Scientist: The target is a TrmB N-terminal domain-containing transcription regulator from a Candidatus Lokiarchaeota archaeon, possibly just one domain of it.

Its sequence is: MTADTISEVVYAENLRPLQADLITLLEEKGGLNRTQIVTELLIPRTTAYDNLAELIELGLVEKTSKQINNRGRPVIFFQRTKKPLIY

The starting binder is a 119-residue nanobody: QVKLQESGGGLVQPGESLTLSCAVSVRDFSLLNMGWYRQAPGKQREMVASIDSYGTTNYLDSVKGRFTVSRDNTKNTVKLQMNSLKPEDTAIYYCNALAREGRLLVHYWGQGTQVTVSS

Here is the predicted structure of the unmutated complex.
């Protein structure tokens, strides 16, 4: 952990309700693509994008790419990082 | 807990319209995100339309411009207006609610209503 880890702590109560839902979803299901997130939360794509971008900026979510098989293009997933979230 | 009851399915000709309705029994309907899913024989279930607690909608590309989802928070109902129906719209249609229960997200499903568009 860096010298600034305590100053970067995020409290769950300070997240917007949808951001908390995104965290809950990603912790339960693992990495998901944007279509899966929209489908699971029954929200618009732009709403999902805007809130995921904020969670990435907070360091709580990251984009990853996964090779599903040896032939396909990597698929982009959003997943929970290991950064602590205080409940 | 949340109970969902769909109605309005049936057999129609191509180009005709149907309105599906979903009655929702819950303490605080206005907080739910709502969706319509469909499943045709041999296919995976797919989301057709959704309407969040703020009233913002989202649609499957193949139904945009033909289907309209709406909600009435005073009657605790969600409706799916289906216009210009095509044989490929034939499926069982399910109403779905996403509820926040404590720190969990829980989906509730209706039993489904059959929509058949003759070919």

Numbering runs sequentially along each chain, with no antibody scheme. How does the nanobody sit?

Colleague: All the structures and outcomes here are computational estimates, and none has been measured. The nanobody gathers around target Leu42, which lies in a loop just after a helix. Binder Asn33 in CDR1, Tyr37 and Met47 in the framework, Ser50 in CDR2 and His107 in CDR3 all touch that leucine. Tyr37, His107 and Asn33 also hydrogen-bond to the helix backbone, at target Thr39, Glu40 and Leu41 respectively.

In CDR2, Thr56 and Asn58 rest on target Pro44. In CDR3, Leu98 meets target Leu41, Arg100 forms a salt bridge with target Asp21, Leu105 lies against target Asp21 and Thr24, and Arg103 reaches target Tyr87.

Scientist: What does T57P in CDR2 do?

Colleague: The modelled interface improves, and this mutant becomes the running best. Position 57 only grazes target Pro44, as either threonine or proline, but binder Asp52 now packs against Pro44 too. Proline restricts the backbone, so it may help indirectly by shaping CDR2.

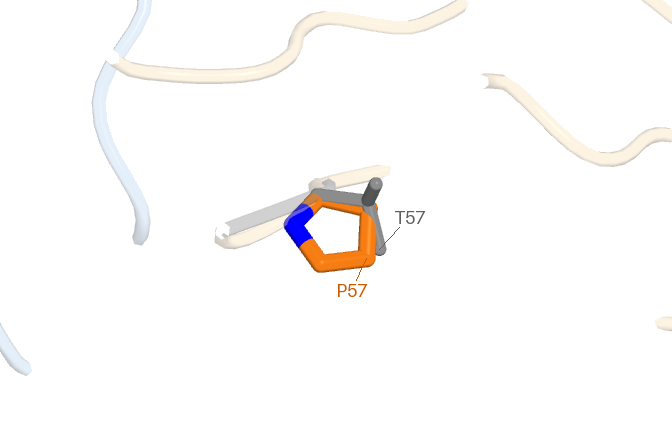
The T57P edit, with the old side chain gray and the new one orange; target residues are blue in close-ups, but none is near enough to draw here. Only one of the repeated predictions is pictured each time, with dashes for its possible hydrogen bonds; the text goes by what most predictions agree on, which may be fewer bonds.

Scientist: With Pro57 carried forward, what about G35L in CDR1?

Colleague: The modelled interface deteriorates sharply. Binder Gly35 is just within reach of target Leu42, and with leucine there the nanobody has no reliable predicted placement. Glycine has no side chain, so it may be leaving room that the target's leucine needs.

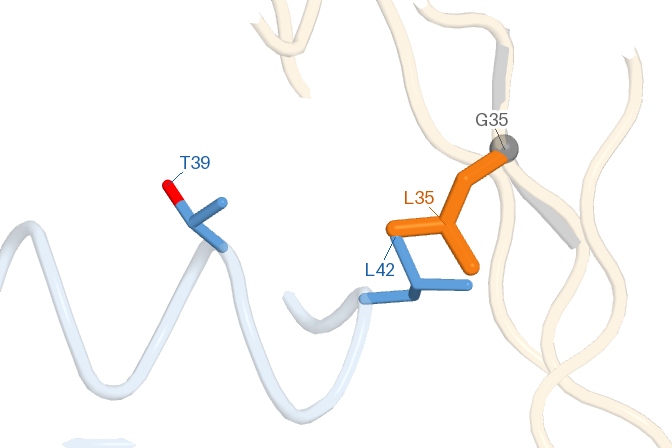
G35L laid onto the earlier design's pose, with target Thr39 and Leu42.

Scientist: And G35D, at the same position?

Colleague: That also makes the modelled interface much worse. Glycine's faint contact with target Leu42 gives way to an uncertain complex. Aspartate would put a charge beside a hydrophobic side chain, but since leucine also fares badly, added bulk is the simpler inference.

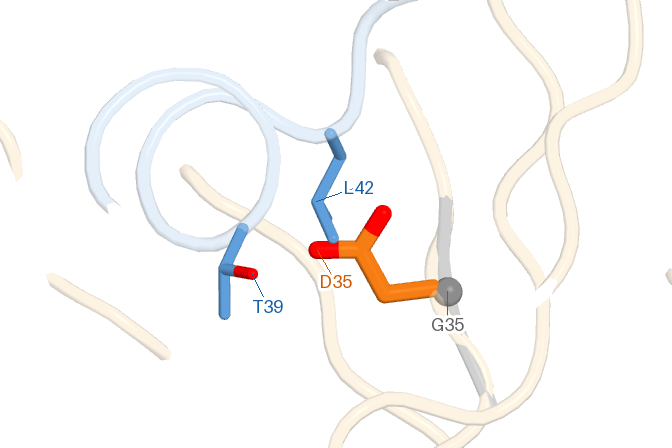
G35D overlaid on the earlier design's pose, beside target Thr39 and Leu42.

Scientist: How does L98F in CDR3 fare?

Colleague: There is a large deterioration in the modelled interface. Binder Leu98 packs against target Leu41, whereas the phenylalanine mutant finds no convincing arrangement. Both side chains are hydrophobic, so the larger, flat ring may simply be a poor fit.

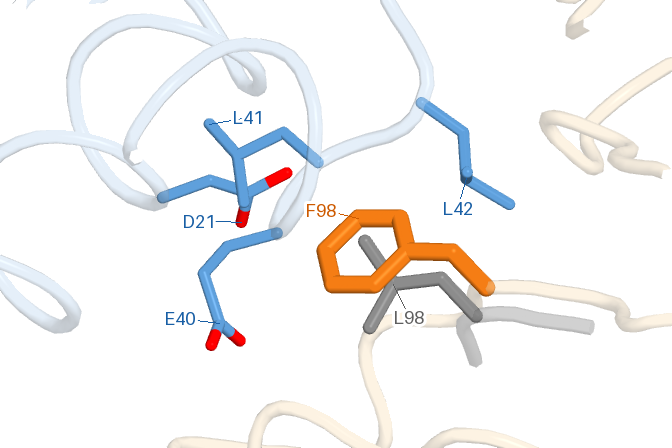
L98F with target Asp21, Glu40, Leu41 and Leu42.

Scientist: Suppose N58D in CDR2 comes together with H107R in CDR3.

Colleague: The modelled interface deteriorates greatly. Binder Asp58 keeps the asparagine's contact with target Pro44 and adds a salt bridge to target Arg45, plus a hydrogen bond to its backbone. Binder Arg107 makes a salt bridge with target Glu40, but gives up histidine's hydrogen bond to that residue's backbone and its contact with target Leu42. The nanobody also shifts. The new charge pairs may not make up for the original fit, though neither edit can be blamed alone.

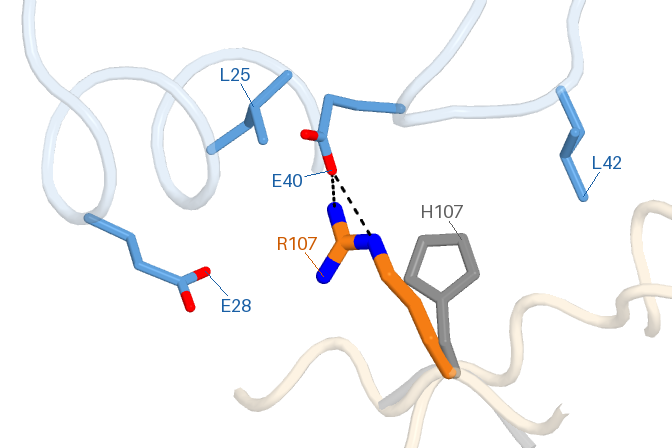
H107R with target Leu25, Glu28, Glu40 and Leu42.

Scientist: What happens with R100I in CDR3?

Colleague: The modelled interface falls far below the running best. Isoleucine still touches target Asp21, as arginine does, but cannot form the salt bridge. Binder Leu105 gains a contact with target Leu41, which apparently does not compensate. This suggests that the positive charge at position 100 matters.

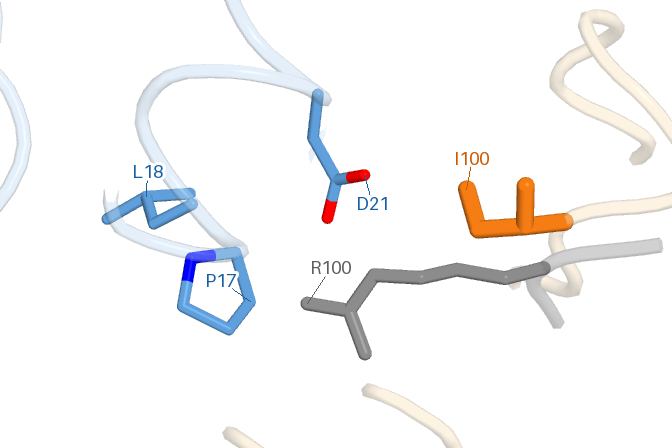
R100I with target Pro17, Leu18 and Asp21.

Scientist: And R100Q combined with M34I in CDR1?

Colleague: Together they cause the modelled interface to deteriorate badly. In the running best, Met34 scarcely reaches target Leu42 and Arg100 pairs with target Asp21; the mutant cannot be placed with confidence. Glutamine is polar but neutral, so lost charge is again plausible. Position 34 usually points into a nanobody's core, however, and that edit could contribute.

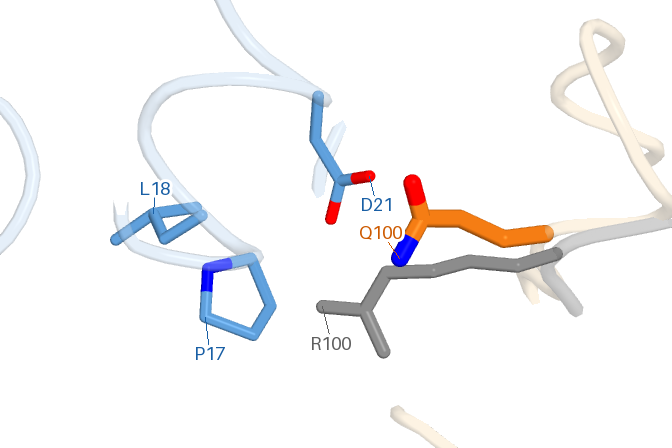
R100Q laid onto the earlier design's pose, near target Pro17, Leu18 and Asp21.

Scientist: What comes of N33V in CDR1 with I51D in CDR2?

Colleague: A much poorer modelled interface, with no dependable pose. Valine cannot make the side-chain hydrogen bond from binder Asn33 to the backbone of target Leu41. Binder Ile51 only brushes target Leu42, but this position is usually buried in the fold, where a charge is costly. Either edit could be responsible.

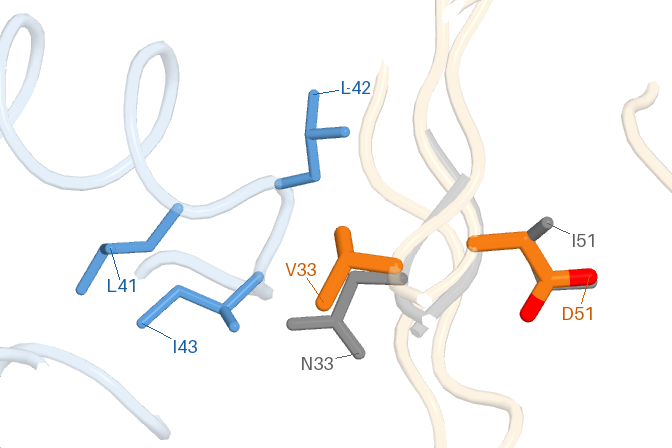
N33V and I51D overlaid on the earlier design's pose, with target Leu41, Leu42 and Ile43.

Scientist: What does N33I do by itself?

Colleague: The modelled interface deteriorates steeply. Asparagine both touches target Leu42 and bonds to the backbone of target Leu41, while the mutant has no trustworthy contacts to compare. Isoleucine might seem suited to two leucines, but it lacks the amide, which points to the hydrogen bond being important.

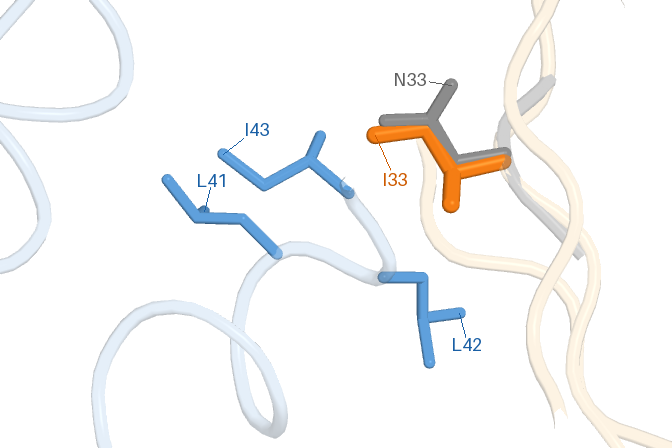
N33I laid onto the earlier design's pose, with target Leu41, Leu42 and Ile43.

Scientist: How about N33Y?

Colleague: Again the modelled interface is far worse, and the docking is uncertain. Tyrosine can donate a hydrogen bond, but its hydroxyl lies much farther out than asparagine's amide. Every replacement at binder position 33 fits the idea that the backbone of target Leu41 needs a short polar partner.

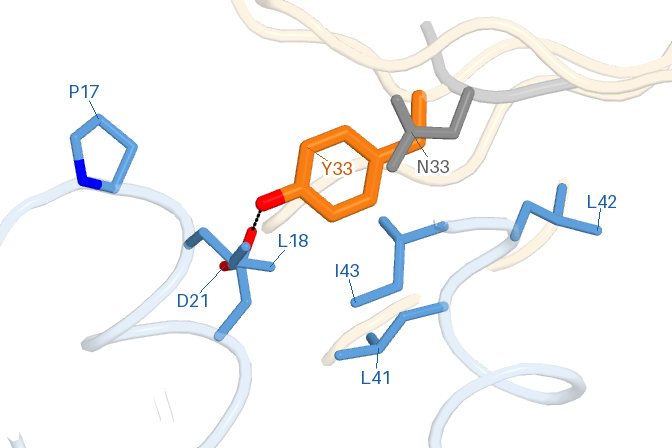
N33Y with target Pro17, Leu18, Asp21, Leu41, Leu42 and Ile43.

Scientist: What about S50A and D52W, both in CDR2?

Colleague: The modelled interface improves, and both edits join Pro57 in the running best. Binder Ala50 keeps serine's contact with target Leu42. Binder Trp52 lies against target Ile43 and Pro44, as aspartate does, and extends to target Thr47. Removing a hydroxyl and trading a charge for a broad ring both plausibly suit this hydrophobic loop, but their shares of the gain cannot be separated.

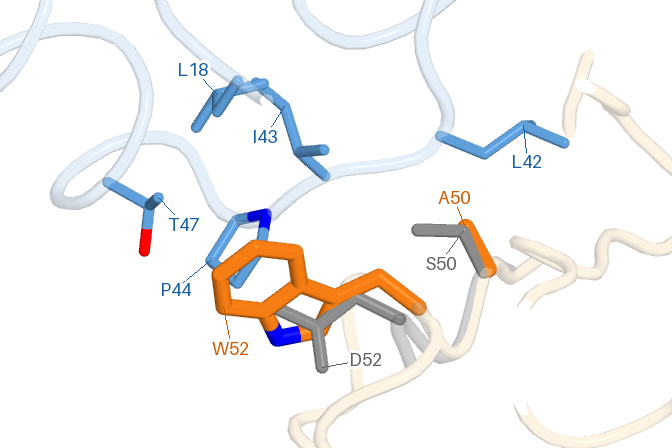
S50A and D52W with target Leu18, Leu42, Ile43, Pro44 and Thr47.

Scientist: From that design, what does W52Y do?

Colleague: It brings a large deterioration in the modelled interface. Tyrosine touches the same target residues as tryptophan, Ile43, Pro44 and Thr47, so those contacts don't explain the drop. Elsewhere, binder His107 loses its contact with target Leu42, which may mean the smaller ring seats the nanobody differently.

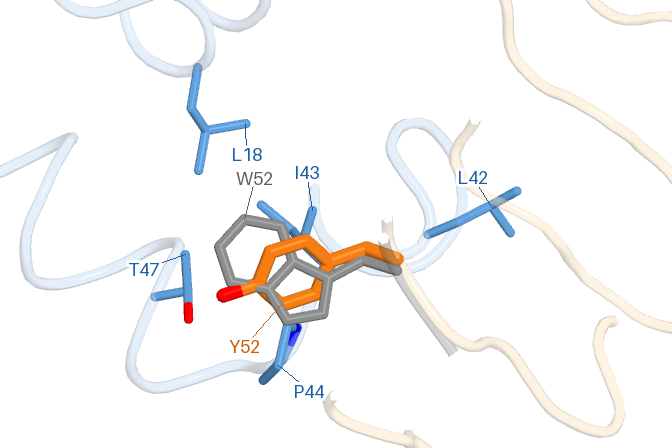
W52Y with target Leu18, Leu42, Ile43, Pro44 and Thr47.

Scientist: How do N96M and R100H in CDR3 fare together?

Colleague: The modelled interface deteriorates severely, and no clear complex emerges. Binder Asn96 lies at the edge of contact with target Leu42, where a longer methionine might crowd. Histidine is shorter than arginine and mostly neutral, so it is unlikely to keep the salt bridge to target Asp21. The pair leaves the cause open.

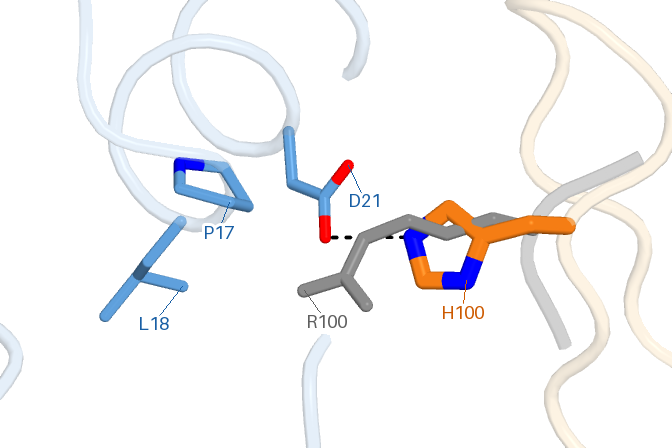
R100H with target Pro17, Leu18 and Asp21.

Scientist: And H107D, farther along CDR3?

Colleague: The modelled interface gets much worse. Histidine bonds to the backbone of target Glu40 and touches target Leu42, while the mutant's position is unresolved. Neither aspartate nor the earlier arginine is seen to reproduce that fit, and aspartate may also be repelled by the glutamate.

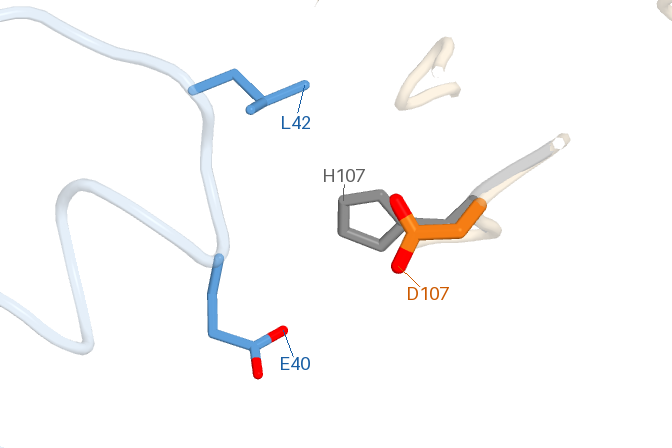
H107D overlaid on the earlier design's pose, beside target Glu40 and Leu42.

Scientist: What if CDR2 takes A50W and W52V?

Colleague: The modelled interface deteriorates heavily, leaving no credible pose. A large ring replaces the alanine against target Leu42, while a small valine replaces the ring spanning target Ile43, Pro44 and Thr47. Crowding at one site and lost coverage at the other are both possible.

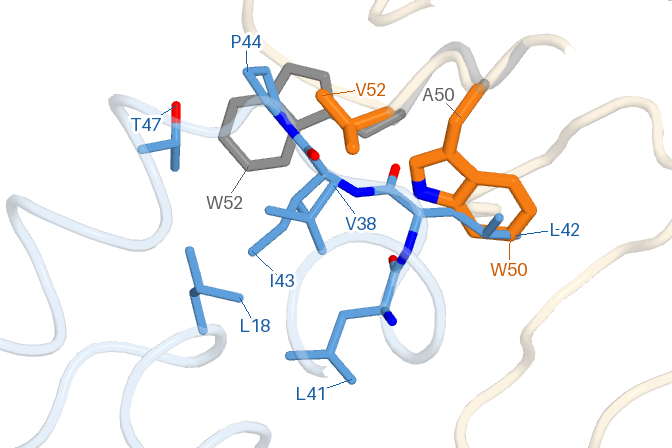
A50W and W52V laid onto the earlier design's pose, with target residues including Leu42, Ile43, Pro44 and Thr47.

Scientist: What about W52F with N58Q, in the same loop?

Colleague: This mutant's modelled interface is far poorer, and its contacts cannot be read reliably. Binder Trp52 and Asn58 both rest on target Pro44 in the running best. Phenylalanine offers less surface and glutamine is one carbon longer than asparagine, so either could upset the fit around that proline.

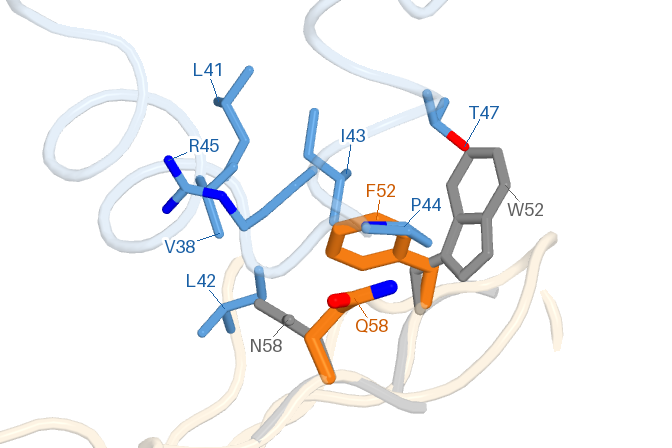
W52F and N58Q overlaid on the earlier design's pose, with target residues including Ile43, Pro44, Arg45 and Thr47.

Scientist: What does A50L do alone?

Colleague: The modelled interface deteriorates by a wide margin. Alanine's methyl group sits against target Leu42, but with leucine the prediction settles on no firm placement. Since serine and alanine both fit, binder position 50 appears to have a size limit that hydrophobicity cannot overcome.

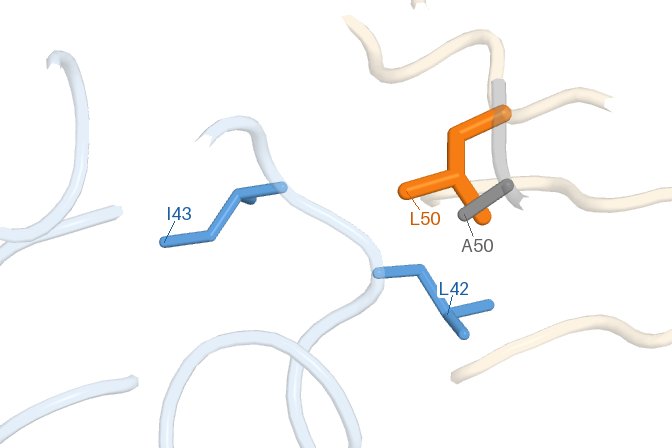
A50L with target Leu42 and Ile43.

Scientist: And A50Y together with W52F?

Colleague: The modelled interface deteriorates greatly here too, so the running best stands. Nothing dependable replaces the contacts of binder Ala50 with target Leu42, or of binder Trp52 with target Ile43, Pro44 and Thr47. Tyrosine probably exceeds the room at position 50, though the smaller ring at 52 may add to the loss.

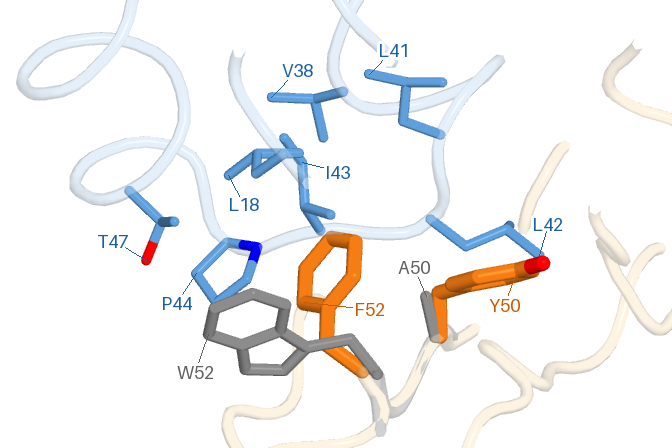
A50Y and W52F laid onto the earlier design's pose, with target residues including Leu42, Ile43, Pro44 and Thr47.

Scientist: Which design is best overall?

Colleague: The one carrying T57P, S50A and D52W. Its modelled interface is greatly improved over the start, and is predicted with moderate confidence.

Its sequence is: QVKLQESGGGLVQPGESLTLSCAVSVRDFSLLNMGWYRQAPGKQREMVAAIWSYGTPNYLDSVKGRFTVSRDNTKNTVKLQMNSLKPEDTAIYYCNALAREGRLLVHYWGQGTQVTVSS

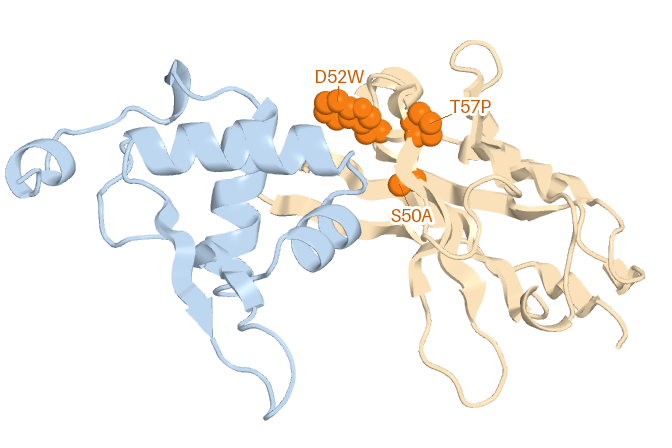
The whole final complex, with the target pale blue, the binder pale orange and the side chains that differ from the start as orange spheres.

Scientist: So what does this target want from a binder?

Colleague: The predictions favor a close fit around the target's hydrophobic loop, Leu42 to Pro44. On the binder, that means small residues next to the leucine, Gly35 and Ala50, and a broad Trp52 across the loop to target Thr47, with Pro57 perhaps steadying CDR2.

They also favor keeping the binder's polar anchors: Asn33 and His107 for the target backbone at the helix end, and positively charged Arg100 for target Asp21. Leucine is preferred to phenylalanine at binder position 98, against target Leu41. Binder Tyr37, Met47, Thr56, Arg103 and Leu105 contribute contacts but are never edited, and Asn58 changes only in pairs, so their preferences remain open.

The predicted liabilities on the binder are bulk at 35 or 50, a hydrophobic or aromatic residue at 33, a smaller ring at 52, a neutral residue at 100 and an acid at 107. Even new salt bridges are not favored when they come at the expense of the fit around target Leu42.